# Side-chain changes in a minibinder against a bacterial Knr4/Smi1-like protein

The site posed a problem of mixed chemistry: charged side chains, exposed loop backbone and nonpolar groups lay close together, and one binder surface had to accommodate them all. The target was a bacterial Knr4/Smi1-like domain-containing protein, and the binder was a helical miniprotein of 65 residues. Structures and outcomes alike were computed by a model, not measured in an assay.

Target sequence: MQSIKWRKRSTFKEATNSQIEEVEEKLKIKFPTDYREFIKDHNGCSPIDKKVVSFQNSRESINNLLSIGDPTRPIDLLSTLDNVKDRLVDKIIPFATDAGGNLFCFDYRLSSQEPVIVFWDHEIANEDKGSSISYVCDSFTDLMDKLEEQH

Starting binder: MSEEEREFRREARRDIYDIYFVDGNLSISAKELIERLREKFPDIYNYLINQVVFDVLDDLEEENQ

Modelled complex:
Amino acid sequence: MQSIKWRKRSTFKEATNSQIEEVEEKLKIKFPTDYREFIKDHNGCSPIDKKVVSFQNSRESINNLLSIGDPTRPIDLLSTLDNVKDRLVDKIIPFATDAGGNLFCFDYRLSSQEPVIVFWDHEIANEDKGSSISYVCDSFTDLMDKLEEQH
Amino acid sequence: MSEEEREFRREARRDIYDIYFVDGNLSISAKELIERLREKFPDIYNYLINQVVFDVLDDLEEENQ
């Protein structure tokens, strides 16, 4: 996994195994191990420098990871999912945002344990849910390795 | 991002800094700020309101370094 520096905010709280397991149980999925271990120390964090990933003729930045364990936080994963679930394809679970309200997601449609990474465009989803999902890469580690500094 | 969403984000940030800042700090809690923005922008999804507030709080943390 490429060494990217992440900013912890003053409200930072580590995600515990119990909190992660509660989300997994509620959603009936297993988070991939690479993400699970990463989110513990990077809960709700943002890359220090702007990072972008290119896919499907698009280029998108990661603004922050969604947080786990506190639904009162504005960037909570479960709260975000609840807010967008009517426009999100089933078995698509968000884990990060871009700066414009779009979501990087785990796509569990083919496996409850080995999801791929997809991008959800919230403006397209308003008109056509099926077209709102674009493939990004095969794993969280691949996503981290694909992140590039914006020159 | 559509021009309408871009305008919402610009206007929301301006309101936060113009109305709810006193001496470089928020004059109300983040929860209250979210509620006020939801009232002003009722057609904007809640998670987008939350994102704007979180981004402002993050920017303030950076400035206080």

Each variant was built on the best design so far, called the reference, and compared with it. All changes were made in the binder.

## 1. E5T/N50L

Glu5, in the binder's first helix, hydrogen-bonded to target His122 and sat near the like charge of target Glu123. Asn50, in the third helix, rested against target Pro74. The pair of changes was predicted to be harmful. The model could not place the variant reliably, so neither change could be singled out.

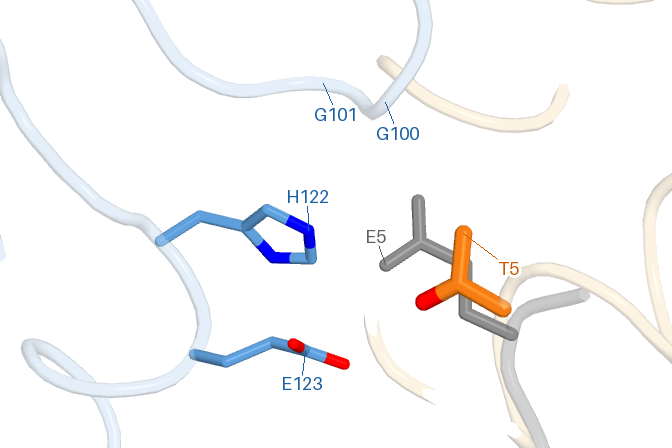
E5T overlaid on the earlier pose near target His122 and Glu123, with the old side chain gray, the new one orange and target residues blue. Only one of the repeated predictions is pictured each time, with dashes for its possible hydrogen bonds; the discussion ignores those that don't recur across predictions.

## 2. Y45H

Tyr45, in the binder loop before the third helix, lay against target Arg87 and hydrogen-bonded to it. With histidine there, the design was less likely to bind, by the model. No dependable pose emerged, but a shorter, mostly neutral ring may have been a poorer partner for arginine.

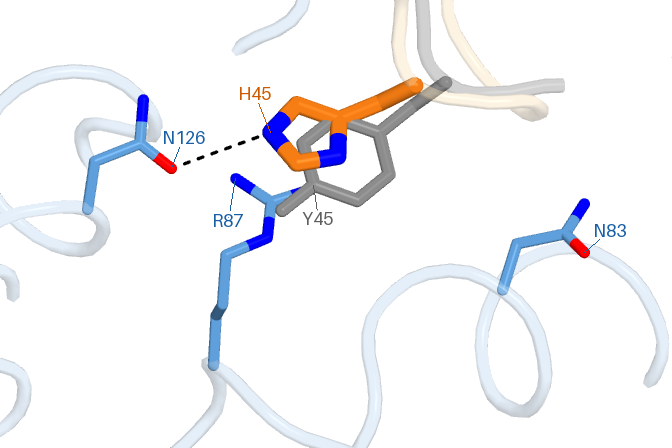
Y45H with target Asn83 and Arg87.

## 3. S2L/F54Y

Ser2, at the binder's N-terminus, hydrogen-bonded to target Glu123 through both backbone and side chain. Phe54, in the third helix, packed against target Arg9, Asn64, Pro74 and Ile75. The model rated the combination harmful and left its placement uncertain. Either losing the serine hydroxyl or enlarging the ring could have been responsible.

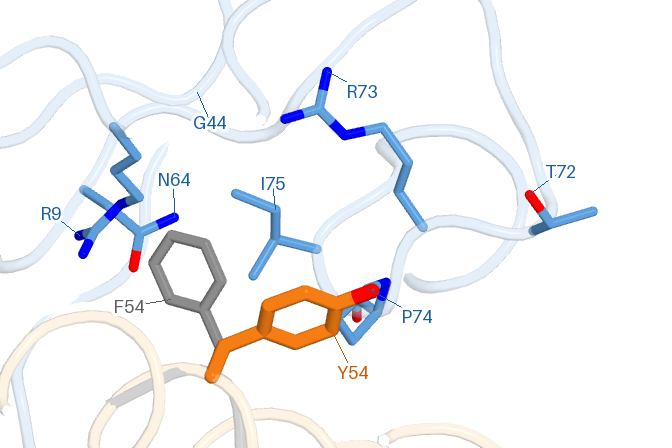
F54Y overlaid on the earlier pose near target Arg9, Asn64, Pro74 and Ile75.

## 4. N46L/Q51M

In the binder's third helix, Asn46 only grazed target Asn83, while Gln51 hydrogen-bonded to the backbone of target Asp98 and Gly101. Binding became less likely in the model, with no trustworthy pose. Methionine cannot reproduce an amide's hydrogen bonds, a plausible cost, though the two changes were not separated.

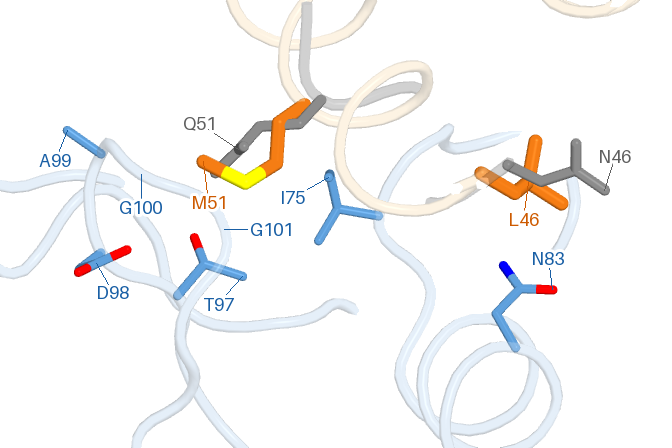
N46L/Q51M with target Asn83, Asp98 and Gly101.

## 5. N50Q

Binder Asn50 lay against target Pro74, and glutamine lengthened it by one methylene. This was predicted to be harmful. The new contacts could not be established, though the result suggested that keeping the amide was not enough at this position.

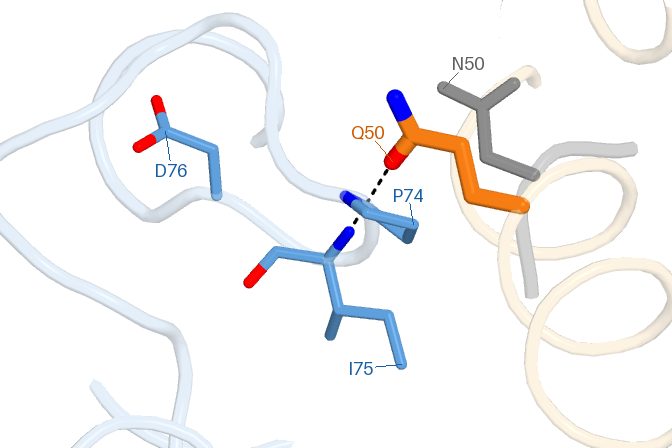
N50Q with target Pro74 and Ile75.

## 6. M1Y

The binder's first residue, Met1, made only glancing contact with target Ala99, Gly100 and Glu123. Tyrosine left the design less likely to bind, by the model. The pose was unreliable, and such marginal contacts did not explain the loss.

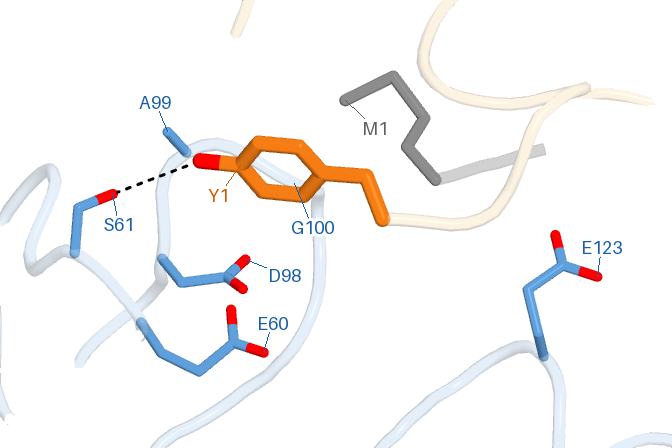
M1Y with target Ala99, Gly100 and Glu123.

## 7. Q51E/F54S

Binder Gln51 bonded to the backbone of target Asp98 and Gly101, and binder Phe54 covered the patch around target Pro74 and Ile75. Replacing both was predicted to be harmful, and no convincing complex formed. Glutamate lacks the amide's hydrogen-bond donor and serine offers little packing surface, so either may have contributed.

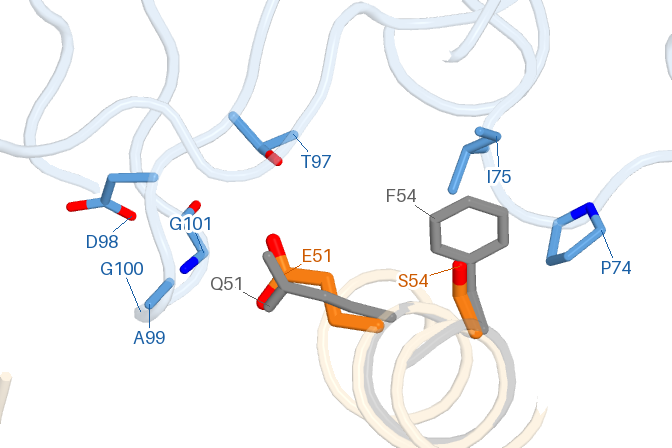
Q51E/F54S overlaid on the earlier pose near target Pro74, Ile75, Asp98 and Gly101.

## 8. S2M/E61Q

Binder Ser2 hydrogen-bonded to target Glu123. Glu61, late in the binder's third helix, packed against target Arg9 and Ser10 and bonded to the serine's backbone and side chain. The model judged this variant less likely to bind and could not settle its position. A hydroxyl and a negative charge were removed together, leaving the cause open.

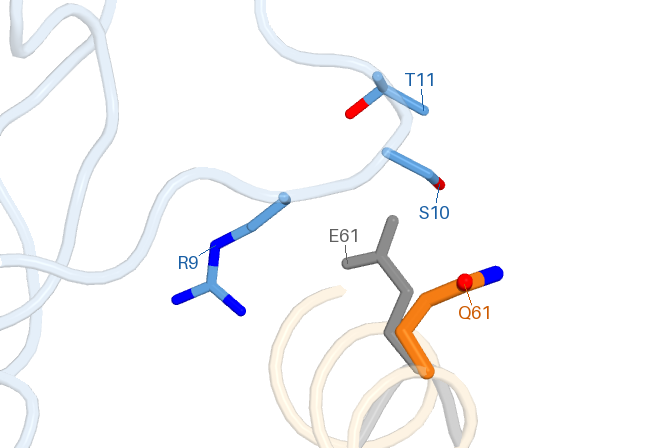
E61Q overlaid on the earlier pose near target Arg9 and Ser10.

## 9. N50E/D58Q

Binder Asn50 touched target Pro74, and Asp58, two turns further along the same helix, formed salt bridges with target Arg7 and Arg9. The predicted effect was harmful, again without a reliable pose. Neutralizing the arginines' partner was a plausible cause, but the change at position 50 could also have mattered.

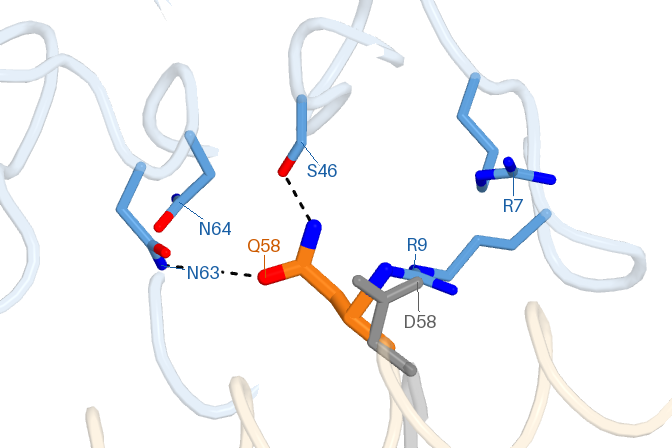
D58Q with target Arg7 and Arg9.

## 10. F54H/D55N

Binder Phe54 packed against target Arg9, Asn64, Pro74 and Ile75, while its neighbor Asp55 hydrogen-bonded to target Asn63. By the model, this variant was far more likely to bind, and it became the reference.

His54 kept the packing on target Pro74 and Ile75, and Asn55 kept the bond to target Asn63. Binder Asp58 gained a backbone hydrogen bond to target Arg9, and binder Glu62 switched its salt bridge from target Arg7 to Arg9. A smaller, more polar ring may have suited this partly polar patch, or removing a negative charge near target Asp98 may have helped. Neither change was tested alone.

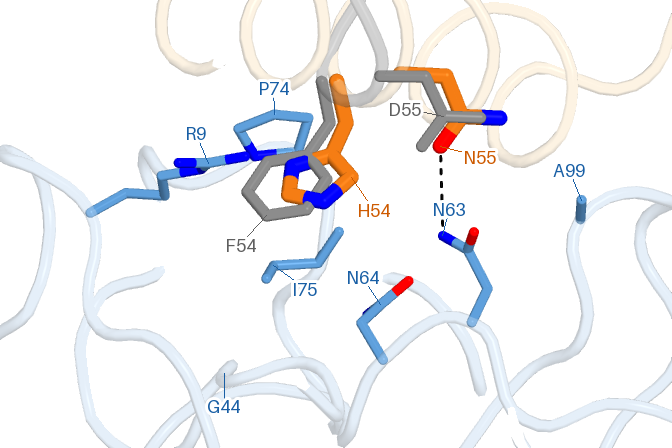
F54H/D55N with target Arg9, Asn63, Asn64, Pro74 and Ile75.

## 11. Y45D

Binder Tyr45 packed against target Arg87 and hydrogen-bonded to it. Aspartate was predicted to be helpful and was carried forward into the new reference.

Asp45 formed a salt bridge with that arginine, and a full negative charge probably complemented it better than tyrosine or histidine had. The interface also shifted. Ala30 and Ile34, in the binder's second helix, reached target Pro74, and binder Tyr47 traded its contacts with target Asn83 for packing on Thr80. Binder Ser2 lost its side-chain bond to target Glu123.

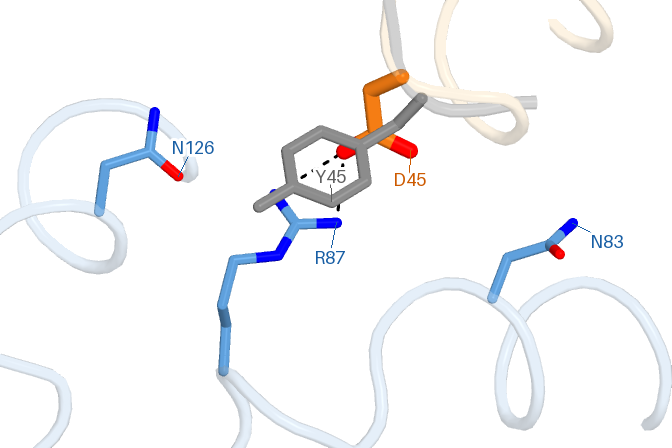
Y45D with target Asn83 and Arg87.

## 12. N50E/E62R

Binder Asn50 rested on target Pro74, and Glu62, near the binder's C-terminus, formed a salt bridge with target Arg9. The model predicted these changes to be very harmful, so the reference stood.

Glu50 hydrogen-bonded to target Asn83, while Arg62 lost the salt bridge and lay against the like charge of target Arg7. Binder Tyr47 and Asp58 also lost hydrogen bonds to target Gly101 and Arg9, respectively. Repulsion was a likely contributor, although N50E had appeared in an earlier unfavorable pair too.

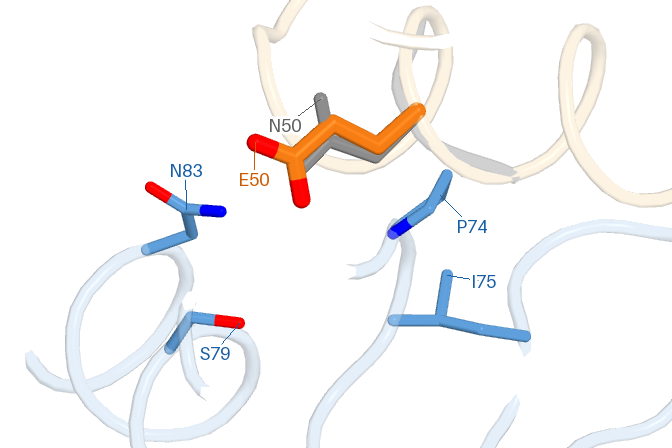
N50E with target Pro74 and Asn83.

## 13. D58S

Binder Asp58 formed salt bridges with target Arg7 and Arg9, plus a backbone hydrogen bond to Arg9. Serine made the design far less likely to bind, by the model, and was dropped.

Ser58 merely packed against target Arg9, and a new salt bridge from binder Glu62 to target Arg7 did not compensate. This single change pointed to a need for negative charge at position 58, consistent with the variant containing D58Q.

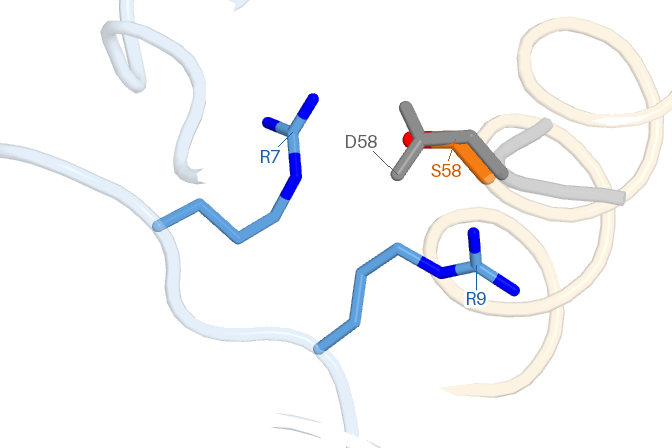
D58S with target Arg7 and Arg9.

## 14. Q51L

Binder Gln51 hydrogen-bonded to the backbone of target Asp98 and Gly101. Leucine was predicted to be strongly harmful and was not kept.

Leu51 touched target Gly100 but made neither bond. Binder Asp58 lost its salt bridge to target Arg7, while binder Asn50 and His54 gained hydrogen bonds to target Pro74 and Asn64, respectively. The target loop probably needed an amide to satisfy its exposed backbone, a reading that also fitted the methionine and glutamate variants.

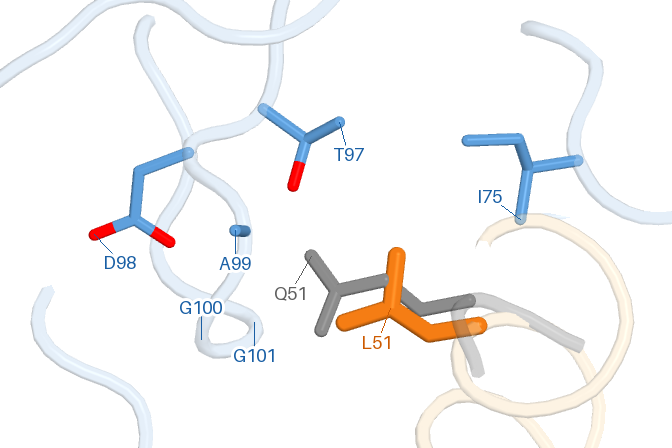
Q51L with target Asp98, Gly100 and Gly101.

## 15. Y47Q/Q51L

Tyr47, early in the binder's third helix, packed against target Thr80, Val84, Gly101 and Leu103 and bonded to the Gly101 backbone. Binder Gln51 held the backbone of target Asp98 and Gly101. With both replaced, binding was much less likely in the model, and the reference was unchanged.

Gln47 kept the backbone bond and added one to target Arg87, but lost contact with target Thr80 and Leu103. Leu51 only packed against target Ala99. Binder Arg9 and Leu48 came away from target Gly100 and His122, respectively. Because Q51L alone carried a large predicted penalty, the effect of Y47Q remained unclear.

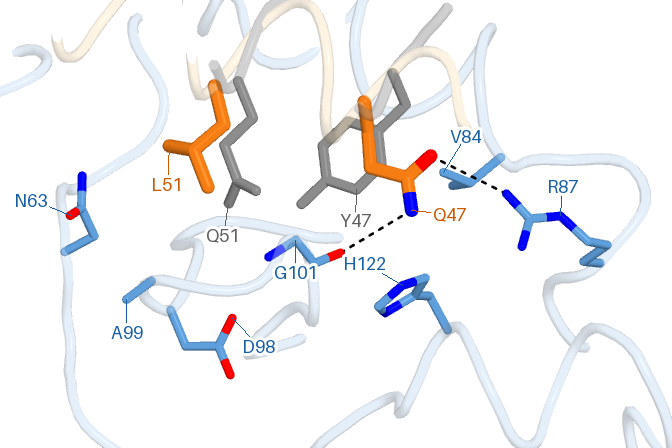
Y47Q/Q51L with target Val84, Arg87, Asp98, Ala99 and Gly101.

## 16. Y47F/E62D

Binder Tyr47 sat among target Thr80, Val84, Gly101 and Leu103, hydrogen-bonded to the Gly101 backbone, and binder Glu62 paired with target Arg9. The changes were predicted to be helpful, and both were kept.

Phe47 gave up the hydrogen bond but extended its packing to target Ile75, and Asp62 preserved the salt bridge. Binder Asn50 gained a bond to the target Pro74 backbone, while binder Gln51 and His54 added packing on target Ala99 and Asn64, respectively. Binder Asn55 lost its bond to target Asn63, and binder Asp58 lost its bridge to target Arg7 and its backbone bond to target Arg9. A wholly nonpolar ring may have fitted this largely hydrophobic pocket better, though the shorter acid could share the credit.

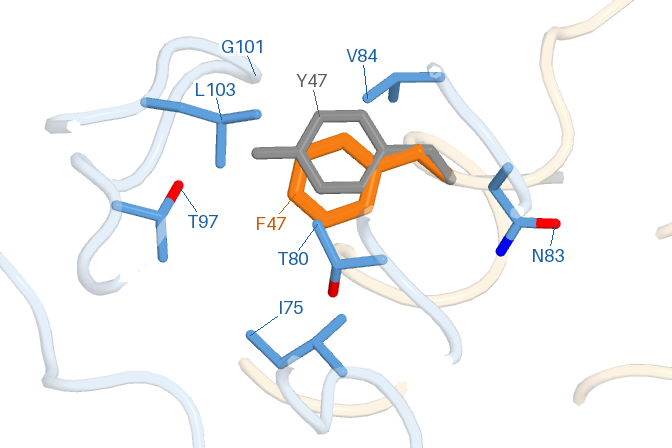
Y47F with target Ile75, Thr80, Val84, Gly101 and Leu103.

## The final design

The best design carried Y45D/Y47F/F54H/D55N/E62D. Its interface was modelled with confidence, and it was predicted to be far more likely to bind than the starting design.

Final binder: MSEEEREFRREARRDIYDIYFVDGNLSISAKELIERLREKFPDIDNFLINQVVHNVLDDLEDENQ

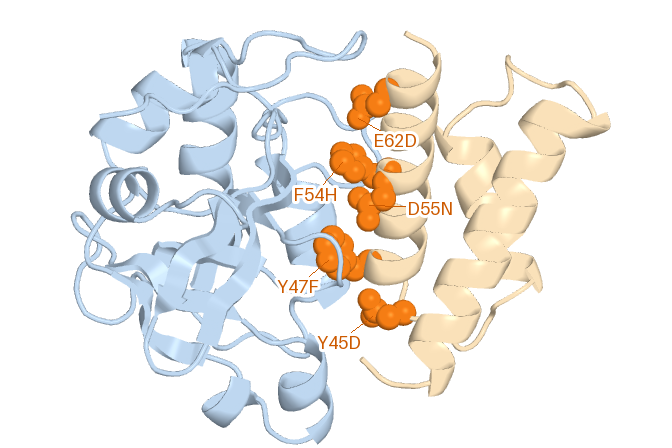
The final complex, with the target pale blue, the binder pale orange and side chains that differ from the start as orange spheres.

## What this target wanted from a binder

The predictions favored an interface carried by the binder's third helix and the loop before it, with acids facing the target's arginines. Binder Asp45 paired with target Arg87, binder Asp58 and Asp62 with target Arg9, and binder Glu61 bonded to target Ser10. Between these ends, they favored a glutamine at binder position 51 to hydrogen-bond with the backbone of target Asp98 and Gly101. Single changes supported positions 45, 51 and 58 most directly.

The predictions also favored a nonpolar ring at binder position 47, against target Ile75, Val84 and Leu103, and histidine at 54 with asparagine at 55, although these gains came only from paired changes. Asparagine at 50, beside target Pro74, fared better than every variant that replaced it. The main things to avoid, by the model, were a nonpolar side chain at 51, loss of the acid at 58 and, less certainly, a positive charge at 62.